The target is a RusA family crossover junction endodeoxyribonuclease from Rothia.

Target sequence: MQEVSFFVPGVPVPQGSKNAGVRNGRAFMYEANKKHKPWRKKIQDAAEQYRGAFAGETPVHIEETYVFERPPSVKPSKRPHMCVKPDLDKLERSTGDSVSAAKVWQDDSRVVSRFSQKLYEDETHLPLGAHITIREVTE

Starting minibinder sequence: QSKKAERKAKKLLKYVDKKLKEAAKKGEEAKAIEEVVERVKKFKKNPQVIRTFYRLMIENGYHKYIIRVARALSQ

Computed backbone of the complex, before any changes:
């Protein structure tokens, strides 16, 4: 049974206040000149080590655990679960597209089952980011 | 303190490494993980130890096992 498992660290850094100004008819954003790879690219880069792991028509199961920082204003006693954006299905779509682009499987039609969840960090103490496991379905 | 948590997490990692190496020889990975879970449960009220342990596990190529441990701790 083939199984791969990897962690994509991603503290979503909100695009900070870029000082967007116009000088000489040109927008300048040089204070925010560090480019962050889009979240999808980060997943793809982490997944590329497993290129070809599930070839052809191999059916797979994927598990996706997304761990987010709890804002200080969101108390565990009053809101234990992450009932806010981003939507879980949008996270699943991003992961599926990224894994396909890394050619870990032939395409996402090979996914015959899936388990996904969003968690605040304090629920499990797992590191912030995406925890992805893909395994071959044999029965 | 973080130094104490680091020491304890490193001892847990050594335990995991030993158990997984023994399991590889016997083909008994599931039993090894159950034993690791029981050892990690001793730190259930010490979240800093658990966080540090998971970080060390990832750094040492054991990511798939932290998911299984975390799931077991949630029961």
């Amino acid at each position: 049974m083939q199984e791969v498992s990897f962690f994509v660290p991603g503290v979503p850094v909100p695009q900070g206040s870029k000082n967007a100004g116009v000088r000489n008819g040109r927008a300048f954003m040089y204070e925010a000149n560090k480019k962050h790879k889009p979240w999808r690219k980060k997943i793809q880069d982490a997944a590329e080590q497993y290129r070809g792991a599930f070839a052809g028509e191999t059916p797979v199961h994927i598990e996706e655990t997304y761990v987010f920082e709890r804002p200080p204003s969101v108390k565990p006693s009053k809101r234990p679960h992450m009932c806010v954006k981003p939507d879980l299905d949008k996270l699943e779509r991003s992961t599926g597209d990224s894994v396909s682009a890394a050619k870990v499987w032939q395409d996402d039609s090979r996914v015959v089952s899936r388990f996904s969840q969003k968690l605040y960090e304090d629920e499990t103490h797992l590191p912030l980011g995406a925890h992805i496991t893909i395994r071959e379905v044999t029965e | 303190q973080s130094k104490k948590a680091e020491r304890k997490a490193k001892k847990l990692l050594k335990y995991v490494d030993k158990k997984l190496k023994e399991a590889a020889k016997k083909g008994e990975e599931a039993k090894a993980i159950e034993e690791v879970v029981e050892r990690v449960k001793k730190f259930k009220k010490n979240p800093q130890v658990i966080r540090t342990f998971y970080r060390l596990m990832i750094e040492n190529g054991y990511h798939k096992y932290i998911i299984r441990v975390a799931r077991a701790l949630s029961q």

All structures and binding changes described here are a computational model's predictions, not experimental observations.

## Variant 1: R71N

R71N replaces an arginine in the binder's helix 4 that forms a salt bridge with Glu63 on a target strand. The predicted binding outlook is strongly negative, and the starting design is kept. The variant cannot be placed reliably on the target. Asparagine is short and uncharged, and probably offers nothing in exchange for the ion pair.

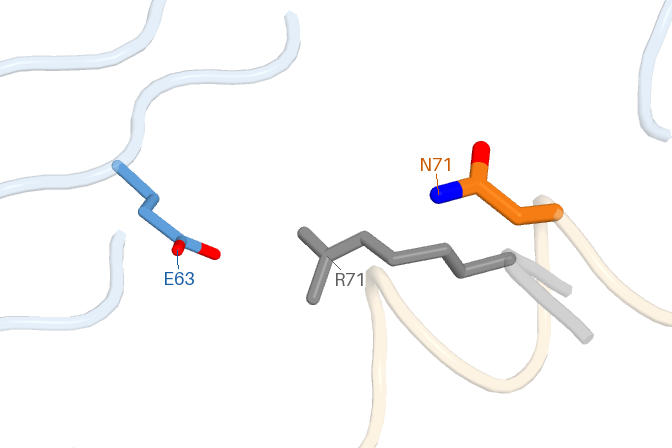
R71N is overlaid on the starting pose beside target Glu63, with the old side chain in gray, the new one in orange and the target residue in blue. Each close-up shows one of several predicted models, with close polar atoms joined by dashes; the text counts only contacts that most of the models share.

## Variant 2: H63L and I67L

H63L and I67L both lie in helix 4. Binder His63 hydrogen-bonds to the target's Ser5, His131 and Phe6 backbone, and rests against Phe6, Phe7 and His131. Binder Ile67 contacts target Leu126 and His131.

The sequence containing these mutations is predicted to bind much more loosely, and neither is kept. Leu63 retains only the phenylalanine contacts, Leu67 shifts to target Thr65, and binder Lys64 loses its salt bridge with target Glu3. Leucine's inability to make the histidine's side-chain hydrogen bonds may matter, although either mutation could be responsible.

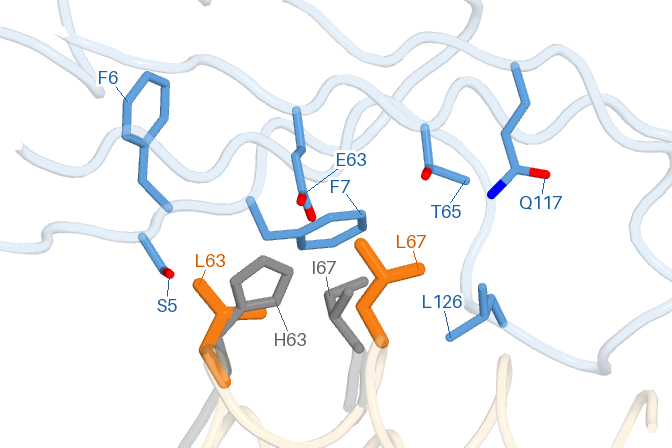
H63L and I67L are shown with target Ser5, Phe6, Phe7, Glu63, Thr65, Gln117 and Leu126.

## Variant 3: R51I and R71K

R51I removes a helix 3 arginine that pairs with target Glu121 and both touches and hydrogen-bonds to target His125. R71K alters the partner of target Glu63.

The combined change is expected to hurt binding and is dropped. Ile51 keeps only nonpolar contact with His125, while Lys71, despite its charge, finds no stable partner. The missing salt bridges are a plausible cause, but their shares cannot be separated.

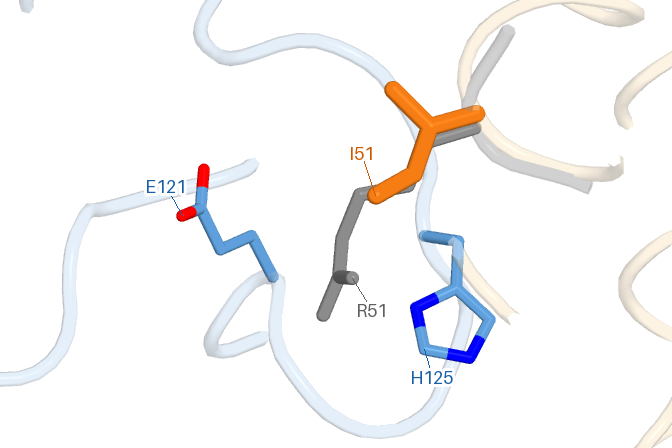
R51I is shown with target Glu121 and His125.

## Variant 4: H63F and I66M

H63F puts a nonpolar ring in place of the histidine bonded to target Ser5, Phe6 and His131. I66M changes a helix 4 residue lying against Leu126 in a target loop.

Following these mutations, the binder is predicted to hold the target far less tightly, so the starting design stands. No dependable bound structure emerges. Phenylalanine lacks the ring nitrogens that let histidine form hydrogen bonds, which suggests a cause, though this pair alone cannot establish it.

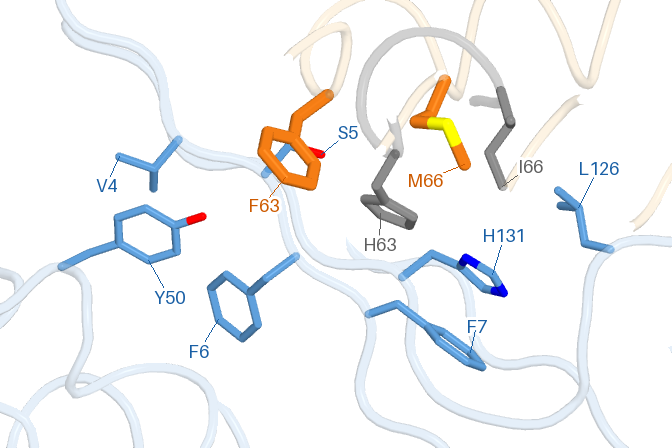
H63F and I66M are overlaid on the starting pose near target Ser5, Phe6, Phe7, Leu126 and His131.

## Variant 5: Y54H and H63Y

Y54H shrinks a helix 3 ring that lies against target His125 and Leu126. H63Y enlarges the ring that meets target Ser5, Phe6, Phe7 and His131.

According to the prediction, this variant binds far worse than the starting design, and it is discarded. Its position on the target is uncertain. Histidine may cover the loop less well than tyrosine, and tyrosine's hydroxyl may reach too far to reproduce the bonds of binder His63.

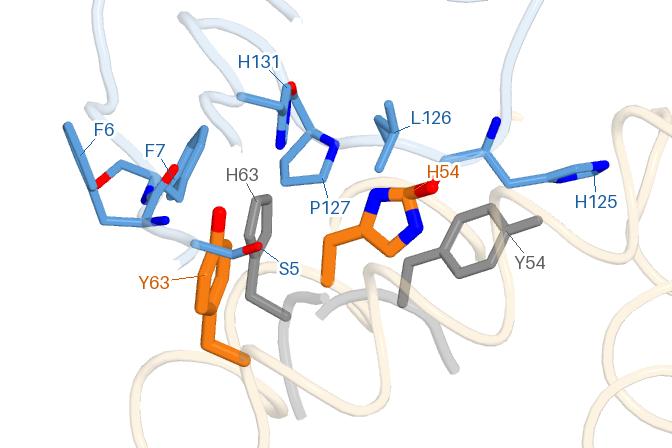
Y54H and H63Y are shown with target Ser5, Phe6, Phe7, His125, Leu126, Pro127 and His131.

## Variant 6: H63E and R71E

H63E and R71E make helix 4 more acidic, replacing the histidine beside target Phe6 and Phe7 and the arginine paired with target Glu63. The computed outlook for binding is strongly negative, and neither mutation is retained.

The model finds no convincing binding arrangement. Binder Glu71 would probably repel target Glu63, and a carboxylate at binder position 63 seems poorly suited to its aromatic neighbors.

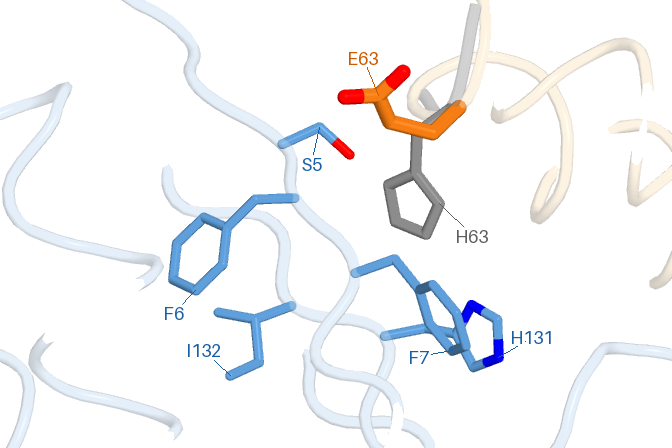
H63E is overlaid on the starting pose near target Ser5, Phe6, Phe7, His131 and Ile132.

## Variant 7: K64L

K64L replaces a helix 4 lysine that forms a salt bridge with Glu3 on the target's N-terminal strand. The sequence containing K64L binds more tightly in the model and becomes the best design so far.

Leu64 lies against target Glu3 and Ser5, and its backbone hydrogen-bonds to Ser5. Neighboring binder His63 also gains close contact with Ser5. A compact nonpolar side chain may seat the helix more snugly on the strand, outweighing the lost ion pair.

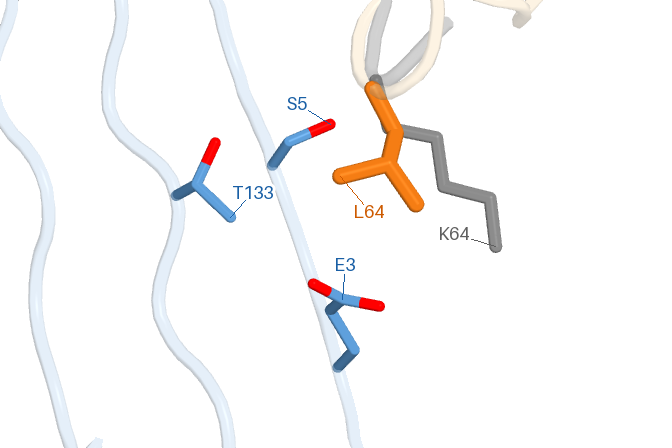
K64L is shown with target Glu3, Ser5 and Thr133.

## Variant 8: I50M and I66M

I50M and I66M exchange the branched side chains touching target His125 and Leu126, respectively, for methionine. The change is predicted to help binding, and both mutations join K64L in the best design so far.

Each methionine keeps the same partner, while binder Arg51 loses its hydrogen bond to His125. The contacts therefore do not explain the gain. Longer, flexible side chains may mold better to this loop, but neither mutation can be credited individually.

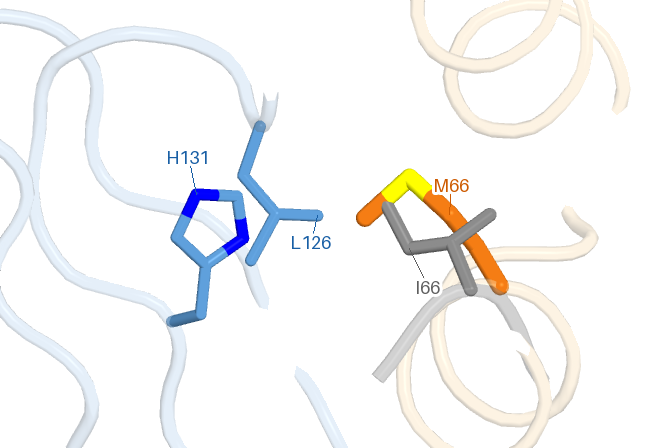
I66M is shown with target Leu126 and His131.

## Variant 9: M50L and M66I

M50L and M66I place branched residues at the binder sites facing target His125 and Leu126. Following these mutations, the binder is expected to bind less tightly than the best design so far, and the methionines stay.

The loop contacts persist, but binder His63 no longer rests against target Ser5, and binder Leu64 loses its backbone hydrogen bond to that serine. The fit at the loop may thus influence how helix 4 meets the strand.

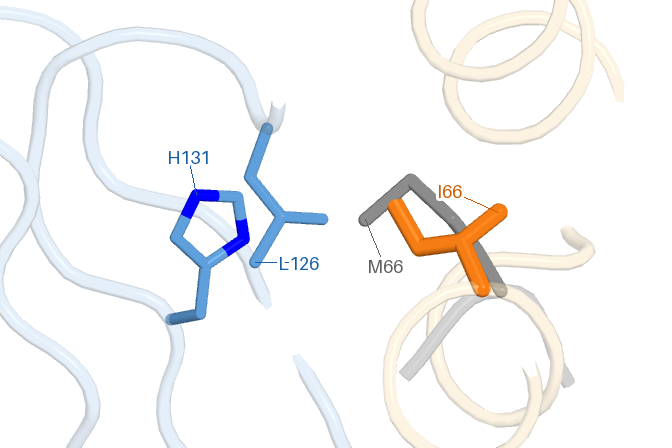
M66I is shown with target Leu126 and His131.

## Variant 10: P47I and M66L

P47I changes a helix 3 proline that rests on target His125, and M66L changes the methionine against target Leu126. According to the prediction, the variant binds worse than the best design so far, so it is set aside.

Leu66 still meets Leu126, but Ile47 only grazes His125. Binder Arg51 trades its salt bridge with target Glu121 for a hydrogen bond to that residue's backbone, and binder Ala70 loses Leu126. Together these shifts suggest a looser fit around the loop.

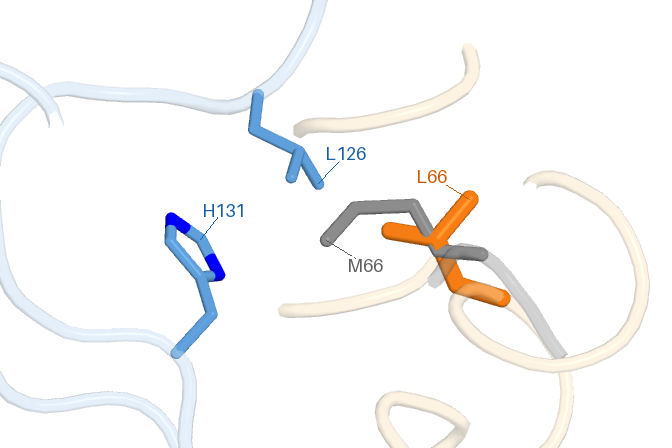
M66L is shown with target Leu126 and His131.

## Variant 11: H63F

H63F, now made alone, replaces the histidine that contacts target Ser5, Phe6, Phe7 and His131. The modelled binding outlook is strongly negative, and the histidine is retained.

No reliable complex is obtained, so this mutation is enough to disrupt the predicted interface. As in the variants carrying leucine, tyrosine or glutamate here, the likely missing feature is a small ring that can both stack and form hydrogen bonds.

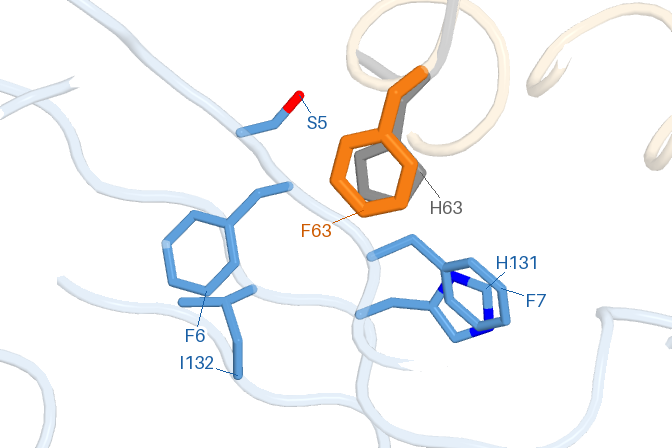
H63F is overlaid on the preceding best design's pose near target Ser5, Phe6, Phe7, His131 and Ile132.

## Variant 12: K44L

K44L alters a binder loop residue that only brushes target His125. The sequence containing it is predicted to bind more loosely and is not carried forward. Leu44 is just as peripheral as the lysine, and the contacts offer no explanation for the decline.

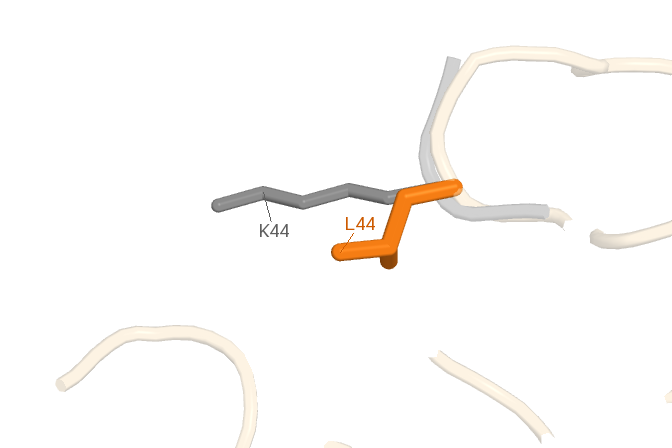
K44L is shown with no target residue close enough to draw.

## Variant 13: L64F

L64F enlarges the binder residue that lies against target Glu3 and Ser5 and bonds to Ser5 through its backbone. The change is predicted to hurt binding severely, and leucine stays.

Phe64 touches only Glu3. Binder His63 loses its hydrogen bond to target Ser5 and its hold on target His131, while binder Met66 and Ile67 pick up target Pro127 and Thr65, respectively. The bulky ring probably displaces helix 4, and the new contacts do not appear to compensate.

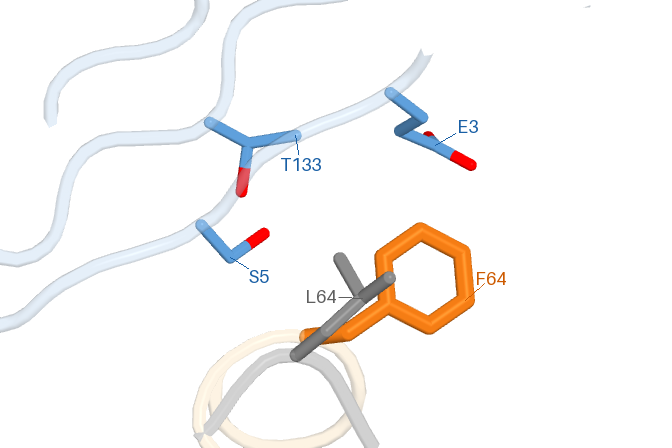
L64F is shown with target Glu3, Ser5 and Thr133.

## Variant 14: I58Y

I58Y replaces a helix 3 isoleucine that contacts both Phe7 on a target strand and Pro127 in the target loop. Following I58Y, the binder is expected to bind less tightly, and the mutation is dropped. Tyr58 keeps Phe7 but loses Pro127, suggesting that a compact aliphatic side chain fits between them better than a long, flat ring.

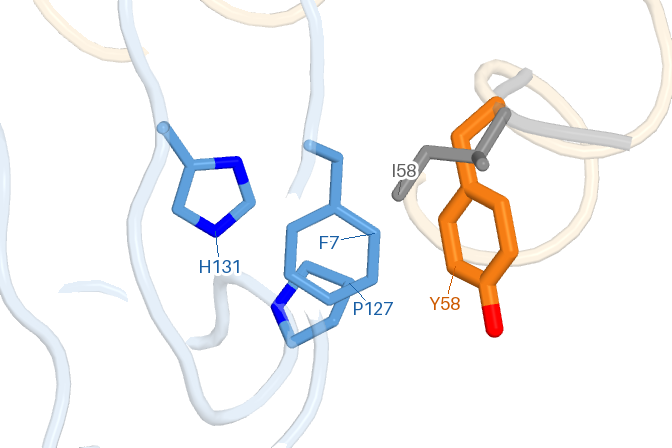
I58Y is shown with target Phe7, Pro127 and His131.

## Variant 15: P47V

P47V changes the binder proline against target His125. According to the prediction, this variant binds worse than the best design so far, and proline is kept.

Valine still contacts His125, so no lost partner accounts for the result. Proline's rigid ring may shape this part of helix 3 in a way that neither valine nor the earlier isoleucine reproduces.

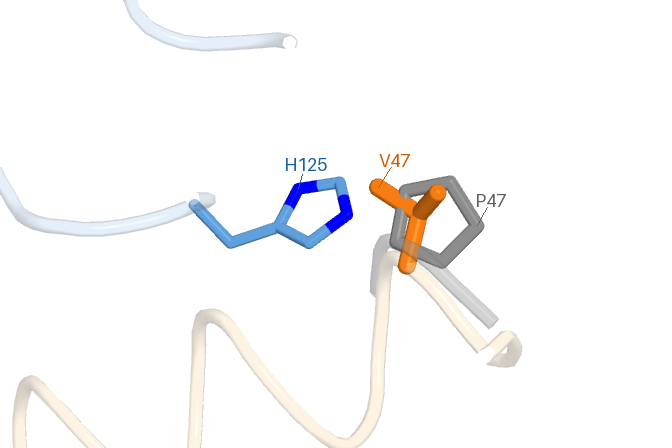
P47V is shown with target His125.

## Variant 16: R71L and S74Q

R71L removes the salt bridge with target Glu63, and S74Q lengthens a residue near the end of helix 4 that has no persistent target contact. The predicted binding outlook is positive, and both mutations enter the best design so far.

Leu71 lightly brushes target Glu63, Thr65, Phe115 and Gln117. Binder Gln74 hydrogen-bonds to target Gln117 and lies against target Thr124. Glutamine's reach and leucine's nonpolar surface may together offer a replacement for the ion pair that R71N lacks, although neither is tested alone.

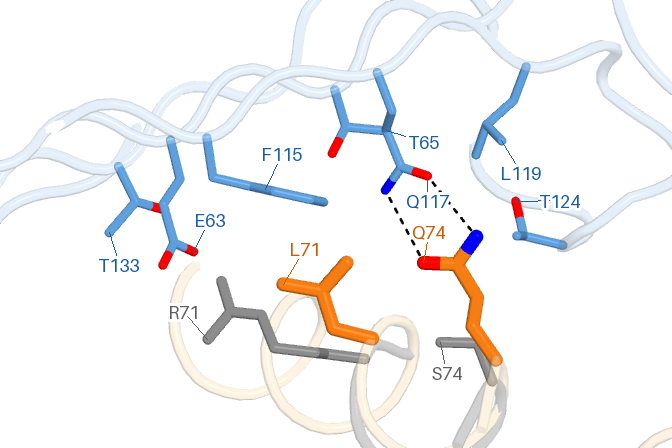
R71L and S74Q are shown with target Glu63, Thr65, Phe115, Gln117, Leu119, Thr124 and Thr133.

## Variant 17: R51E and L71V

R51E reverses the charge paired with target Glu121. L71V shortens the side chain that skims target Glu63, Thr65, Phe115 and Gln117. The sequence containing both is predicted to bind much more loosely, and neither is adopted.

Glu51 forms no salt bridge and only grazes target His125, Val71 has no lasting contact, and binder Gln74 loses target Thr124. Repulsion from Glu121 and valine's shorter reach could both contribute.

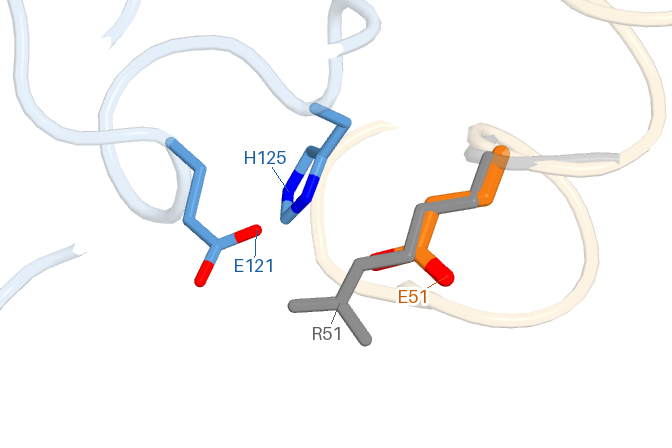
R51E is shown with target Glu121 and His125.

## Overall best design

Variant 16 is the overall best, carrying I50M, K64L, I66M, R71L and S74Q. It is predicted to bind far better than the starting design, with a confidently modelled interface.

Final sequence: QSKKAERKAKKLLKYVDKKLKEAAKKGEEAKAIEEVVERVKKFKKNPQVMRTFYRLMIENGYHLYMIRVALALQQ

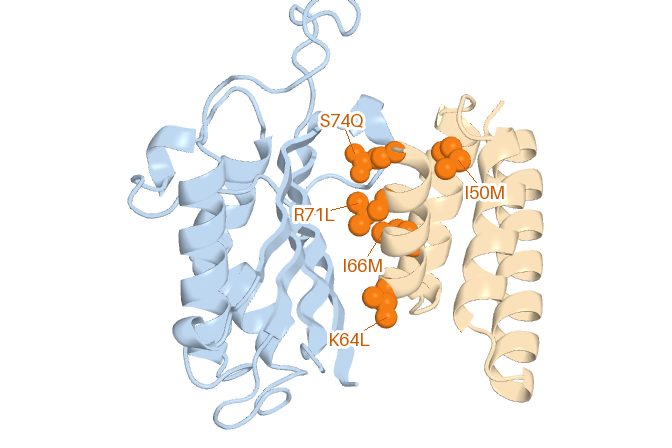
The final complex is shown with the target in pale blue, the binder in pale orange and the side chains that differ from the start as orange spheres.

Against the target's strands, the predictions favor histidine at binder position 63, where it combines hydrogen bonds to Ser5, the Phe6 backbone and His131 with aromatic packing. Every variant replacing it fares far worse. Position 64 favors a medium-sized nonpolar residue, leucine, over lysine or phenylalanine, and in the final design binder Arg68 supplies a salt bridge to target Glu3.

Around the target's His125–Pro127 loop, the predictions favor largely nonpolar coverage by binder Pro47, Met50, Tyr54, Ile58, Met66, Ile67 and Ala70, with methionines at 50 and 66 preferred as a pair. Variants that keep a positive Arg51 opposite target Glu121 fare better, though that residue is never changed alone. The salt bridge from binder position 71 is dispensable when Leu71 is accompanied by Gln74, which reaches target Gln117 and Thr124.

The predictions disfavor large rings at binder positions 58, 63 and 64, branched replacements for Pro47, leucine at 44, asparagine at 71, and combinations that place an acid opposite target Glu63 or Glu121.